# A minibinder on the helical face of a BAF250 domain

The binder covers a largely hydrophobic surface of the SWI/SNF-like complex subunit BAF250 C-terminal domain-containing protein from Bilateria. Leucines, aromatic rings and a methionine line this mostly helical face, with charged residues along its margins.

Target sequence: MSISRGPGPFSSAGVECRPLPSEPGFGNARQTQHPGRHRGFDSRGSPISRLETLYSSLLRFLRDRESAVCREMTVVLLAGLAQGHSLAARAIALQERSVGDLLGFLEDSLAAVRCQQSQAGLVHEQNAPCEPASVDMMHRAARALLALAEVDESHSQFTLHESRLLDISVSPAVDSLVSQVICEVLFLIARP

The starting minibinder has 64 residues and meets the target with two helices: MSEEEEEEEFSEEDEEEYEFLENKVEKYIDRLEKLKRIARRASGGGNSEEEEEVREDFIDFLNQ

Folding the sequences together gives this model.
């Protein structure tokens, strides 16, 4: 039963195979942006909502596993924005996927480290040349998470991913600087 | 140690910062789209100099 996987027509619903074709004419959407108009506040709602849409678009680059350089540069962006601007940290933290996508970057990087260590010691799945992100990039992703964890409204999102945070913090492949930052995140979200 | 929240105070300074951030993030997205196109072409063969230029341009943009 857990194996009999009818393929289902999931292929089109999971359009994520191309994570970011985003929209057929990705350049044309800008023609209706009216920065000088009201839409900056979304109909009387929170002034944060416009940034939330923009950050959702940024997060798609973090999920694009076909372009390591884009993923890494997006980590640099998110870390700089979240550490430098509290309004940005809040807007990023309120995105449903921000914590999960940053953790996915770390998890992919740690998997690449393990693959590289396997090459050095034993076999194996060399078929895919795994190139891990540098410790510096992993550290930046962890510090971005820490900046998001300082936003109290984000703690429910971090709690959803607590087991992933714990697994990273104790992974034998993780550098101790990165592990310490992740432990700080765990400490922050455990505060009453 | 409870905190009070006063969320109604949307100041003009906050509005200016939101506009600044919106413009900045839009520029970042434009740069990431360019980087993605260049990186795809470089992985097709031999454009490591172009990829490095895009990377450097992006870092320069971040430092503004």
């Amino acid at each position: 039963m857990s194996i009999s996987r009818g393929p289902g027509p999931f292929s089109s619903a999971g359009v994520e195979c191309r994570p970011l074709p985003s929209e057929p004419g990705f350049g044309n959407a800008r023609q209706t942006q009216h920065p000088g108009r009201h839409r900056g506040f979304d109909s009387r709602g929170s002034p944060i909502s416009r940034l939330e849409t923009l950050y959702s678009s940024l997060l798609r680059f973090l999920r694009d596993r076909e372009s390591a350089v884009c993923r890494e540069m997006t980590v640099v962006l998110l870390a700089g924005l979240a550490q430098g601007h509290s309004l940005a940290a809040r807007a990023i933290a309120l995105q449903e996927r921000s914590v999960g996508d940053l953790l996915g970057f770390l998890e992919d990087s740690l998997a690449a480290v393990r693959c590289q260590q396997s090459q050095a010691g034993l076999v194996h799945e060399q078929n895919a040349p795994c190139e891990p992100a540098s410790v510096d990039m992993m550290h930046r992703a962890a510090r971005a998470l820490l900046a998001l964890a300082e936003v109290d409204e984000s703690h429910s999102q971090f709690t959803l991913h607590e087991s992933r945070l714990l697994d990273i913090s104790v992974s034998p492949a993780v550098d101790s600087l990165v592990s310490q930052v992740i432990c700080e995140v765990l400490f922050l979200i455990a505060r009453p | 140690m409870s905190e009070e929240e006063e969320e109604e105070e949307f100041s003009e300074e906050d509005e200016e910062e939101y506009e600044f951030l919106e413009n900045k993030v839009e520029k970042y997205i434009d740069r990431l789209e360019k980087l993605k196109r260049i990186a795809r072409r470089a992985s097709g063969g031999g454009n490591s100099e172009e990829e490095e230029e895009v990377r450097e341009d992006f870092i320069d943009f971040l430092n503004q």

All structures and binding effects here are predictions from computer-built interfaces, not measurements. Each mutant carries one replacement in the binder and is compared with the parent, the best design so far.

## The edge around target P47

Binder F10, early in the first helix, rests on target P47. What does F10->L do to the interaction?

Nothing notable; the predicted interaction holds. Leucine still reaches P47, and elsewhere binder R55 picks up target M73. An aromatic ring seems unnecessary for covering this proline. The parent keeps F10.

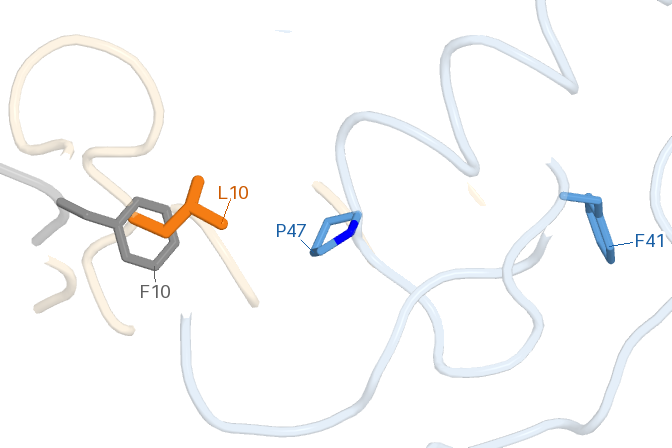
F10->L near target F41 and P47, with the old side chain gray, the new one orange and target residues blue. Each close-up shows one of several predicted models, with close polar atoms joined by dashes; the description keeps to bonds found in a majority of the models.

Binder Y18 lies against target P47, I48, L51 and L87. What is the net effect of Y18->I?

No net effect on binding is predicted, so Y18 stays. Isoleucine keeps these partners except I48, the binder shifts, and its E22 leaves target L51. A smaller hydrophobic side chain apparently covers enough of the patch.

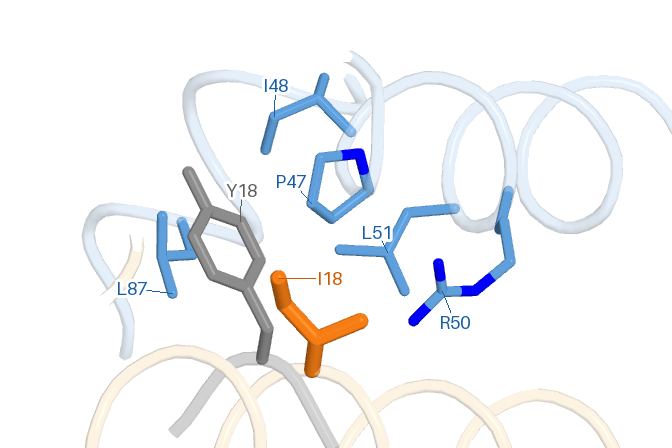
Y18->I among target P47, I48, L51 and L87.

## The middle of the first helix

Binder Y28 touches target L77 and L81. Does the Y28->W mutant bind better than the parent?

No, predicted binding is on a par. Tryptophan meets the same leucines, so its larger ring finds no new partner. The replacement is not kept.

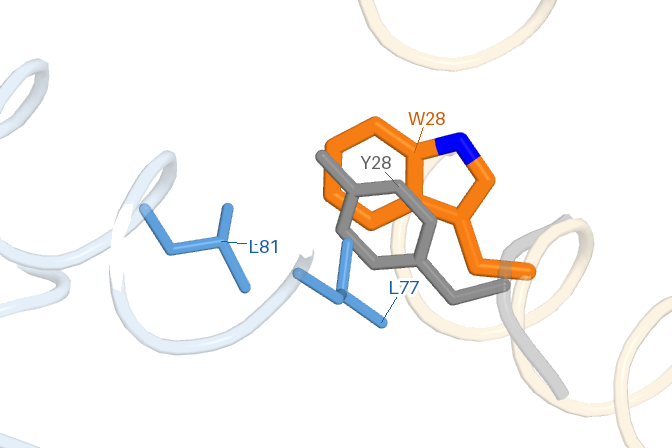
Y28->W beside target L77 and L81.

Binder E22 sits against target R50, L51 and L54. Is E22->Q good or bad for binding?

Neither, by the prediction, and E22 remains. The neutral glutamine retains only L54, which suggests that neither the negative charge nor the lost contacts matter much in this parent.

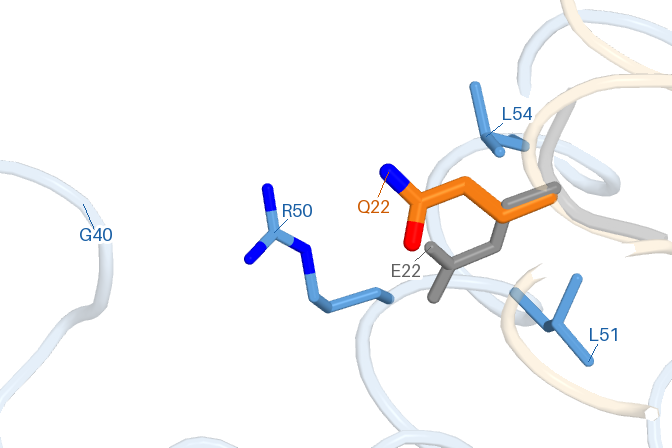
E22->Q near target R50, L51 and L54.

One turn along, binder E26 also leans on target L54. Which way does affinity move with E26->M?

Computed affinity stays put. The binder settles differently, but methionine likewise touches only L54. Glutamate's carbon stem may already supply what this leucine needs, and the parent is unchanged.

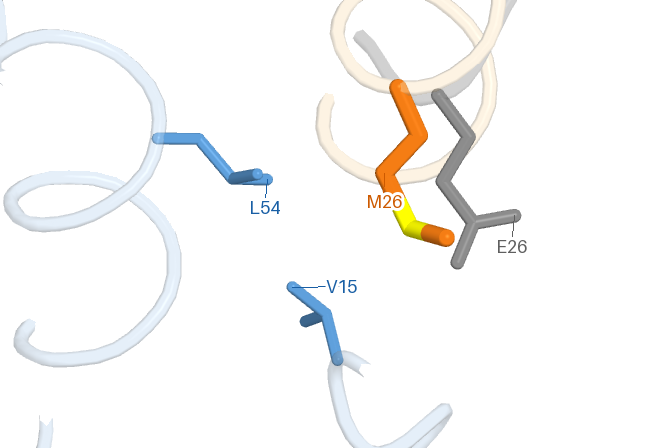
E26->M with target V15 and L54.

Binder V25 nestles against target L54 and Y55. What does V25->T do to the interaction?

It tightens the predicted interaction, and this mutant becomes the parent. Threonine keeps both neighbors, while on the second helix binder R55 gains a salt bridge to target E72. Threonine is about valine's size but swaps a methyl for a hydroxyl, which may suit the polar end of Y55. The local contacts alone do not explain the gain.

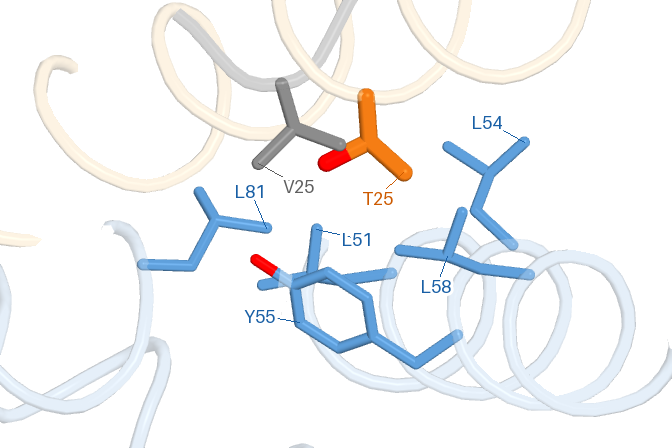
V25->T among target L51, L54, Y55, L58 and L81.

## Along the first helix, from its acidic tip to target F61

Binder E8 makes no lasting contact with the target. What is the net effect of E8->S?

The prediction shows no net change. The binder's placement alters, but serine finds no partner either, as might be expected away from the interface. E8 is retained.

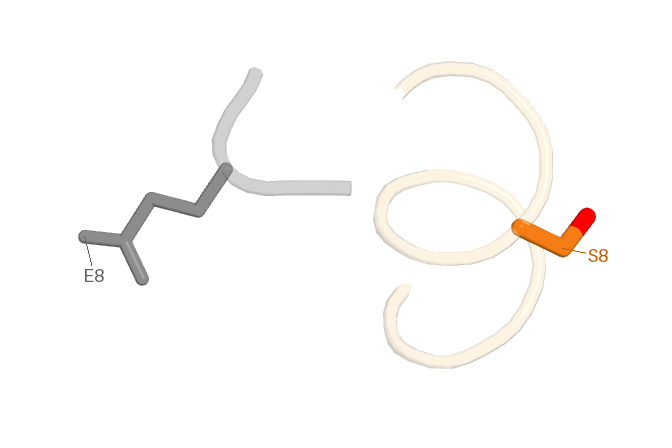
E8->S, with no target residue near enough to be drawn.

The parent's T25 contacts target L54 and Y55. Does T25->I improve binding?

No, predicted binding declines, and threonine stays. Isoleucine reaches further, adding target L58 and L81, but the binder moves. Salt bridges from binder E26 to target R50 and binder R55 to target E72 disappear, as does the contact of binder L35 with target M73. Since both valine and threonine fare better, the likely trouble is extra bulk that unseats the helix. More contacts at one position need not make a better interface.

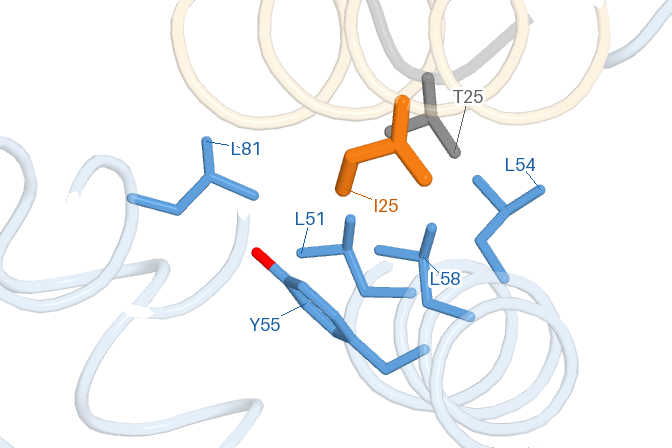
T25->I among target L51, L54, Y55, L58 and L81.

Binder E13 has no consistent partner on the target. Good or bad for binding: E13->L?

Neither good nor bad, as modelled. The binder repositions, yet leucine forms no stable contact, so its hydrophobic surface presumably goes unused. The parent keeps E13.

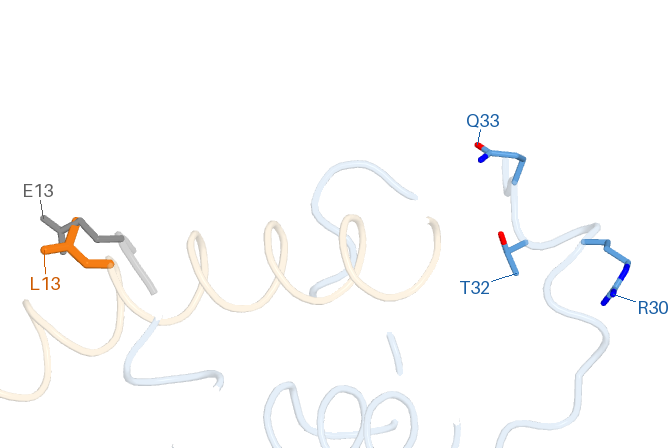
E13->L with target R30, T32 and Q33.

Further down the helix, binder E33 lies against target F61. In which direction does E33->L take affinity?

Nowhere; predicted affinity is about level. Leucine touches the same ring in a somewhat different binding arrangement. As at position 26, glutamate's stem seems to serve as well as a hydrophobic side chain, and it is retained.

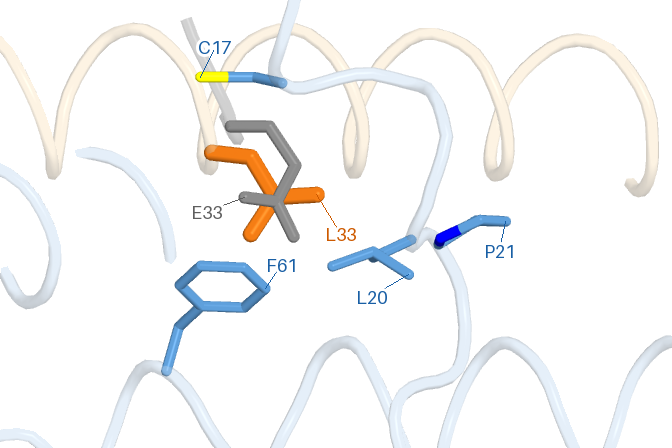
E33->L with target C17, L20, P21 and F61.

Binder E12 does not engage the target in any steady way. What does E12->D do to the interaction?

The modelled interaction holds, and E12 stays. The shorter aspartate is also unpartnered. The binder shifts and its E26 loses the salt bridge to target R50, hinting that this pairing is dispensable.

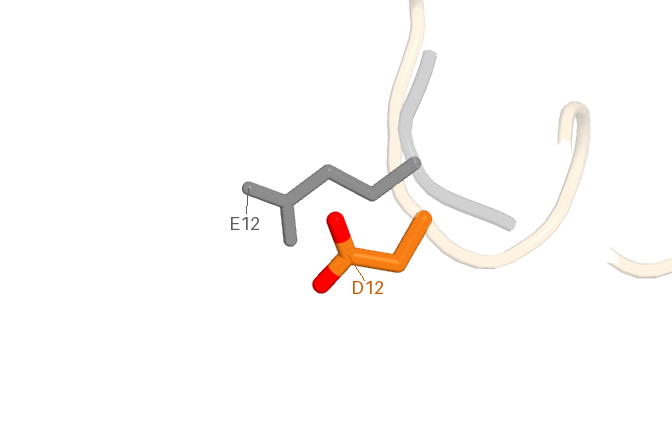
E12->D, with no target residue within drawing range.

## The second helix and the patch around target M73

Binder L62, near the chain's end, covers target V76 and L77. What is the net effect of L62->Y?

A net gain in binding is predicted, making this mutant the parent. Tyrosine keeps both partners, although the bridge from binder E26 to target R50 is lost. Its broad ring may cover the patch more fully, with nearby target G80 leaving room because it has no side chain. That is an inference, since no new contact appears.

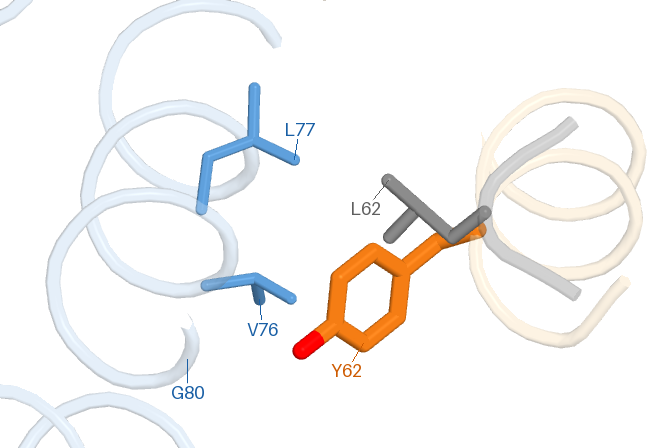
L62->Y beside target V76, L77 and G80.

Binder F58 presses against target M73 and L77. Does F58->W bind better than the parent?

No, predicted binding falls sharply, and F58 stays. Tryptophan keeps M73 but trades L77 for target M137, and the interface rearranges. Binder V54 now meets target V69, and binder F61 meets target M73 and L77. On the first helix, binder I29 loses target F61, and binder L35 loses target V69 and C70. The larger ring probably cannot fit phenylalanine's space without displacing both helices.

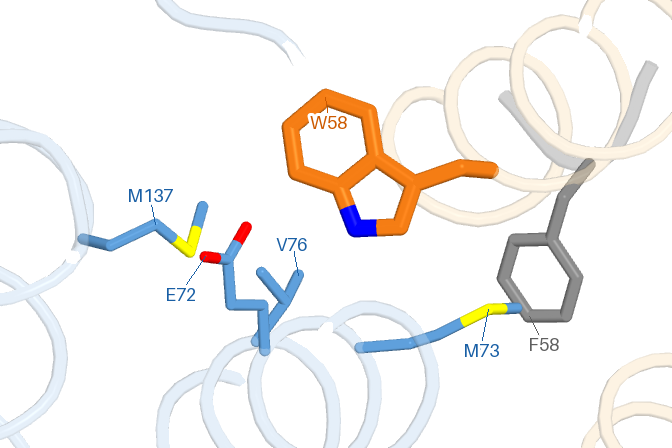
F58->W among target E72, M73, V76 and M137.

Next door, binder I59 touches target M73. Is I59->G good or bad for binding?

Bad, according to the prediction, so the mutant is set aside. Glycine has no side chain to reach M73, and binder K36 also loses target C70. The lost hydrophobic contact is a likely cause, perhaps compounded by glycine's tendency to destabilize helices.

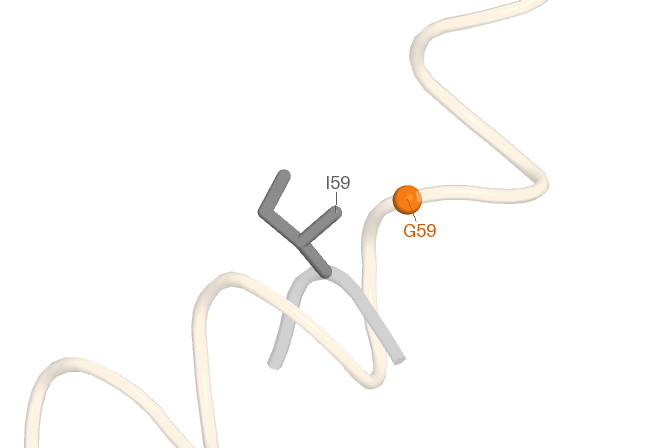
I59->G, with no target residue close enough to show.

The parent still has I59 against target M73. Which way does affinity move with I59->M?

Upward, as computed, and the replacement is kept. Methionine holds M73 and extends to target V76. Its long, flexible side chain plausibly spans more of the patch than isoleucine, whereas glycine covers none of it.

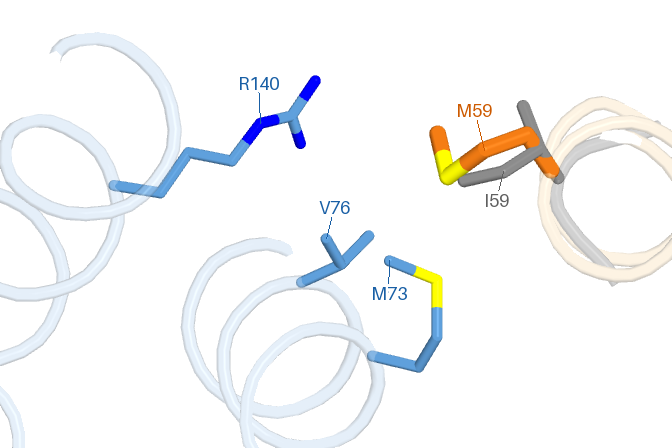
I59->M beside target M73, V76 and R140.

## What this target wants

The best design combines V25->T, L62->Y and I59->M. It is predicted to bind far better than the starting design, with a confidently modelled interface.

Final sequence: MSEEEEEEEFSEEDEEEYEFLENKTEKYIDRLEKLKRIARRASGGGNSEEEEEVREDFMDFYNQ

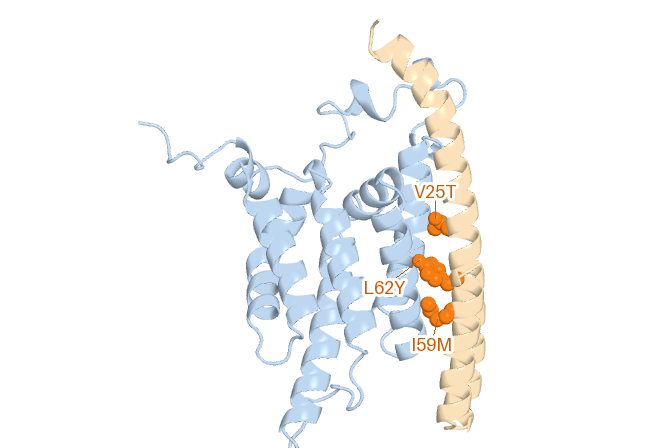
The final complex, with the target pale blue, the binder pale orange and side chains that differ from the start shown as orange spheres.

The predictions favor a continuous hydrophobic face. On the binder's first helix, Y18 and L21 cover the region around target L51 and L87, while Y28, I29, L32 and L35 cover target L77, L81, F61 and M73. Of these, only positions 18 and 28 are varied, and each tolerates the hydrophobic alternative tried. Binder position 25 favors a small side chain, best of all threonine, which hydrogen-bonds to target Y55 in the final model.

On the second helix, the predictions favor phenylalanine at 58, methionine at 59 and tyrosine at 62, together covering target M73, V76 and L77. Around the margin, binder E22, K36 and R55 form salt bridges with target R50, D64 and E72, respectively, though the charge at 22 appears optional.

The predictions argue against extra bulk at binder positions 25 and 58 and against removing the side chain at 59. They show little reward for hydrophobic replacements at 26 and 33, or for changing the unpartnered glutamates near the binder's N-terminus.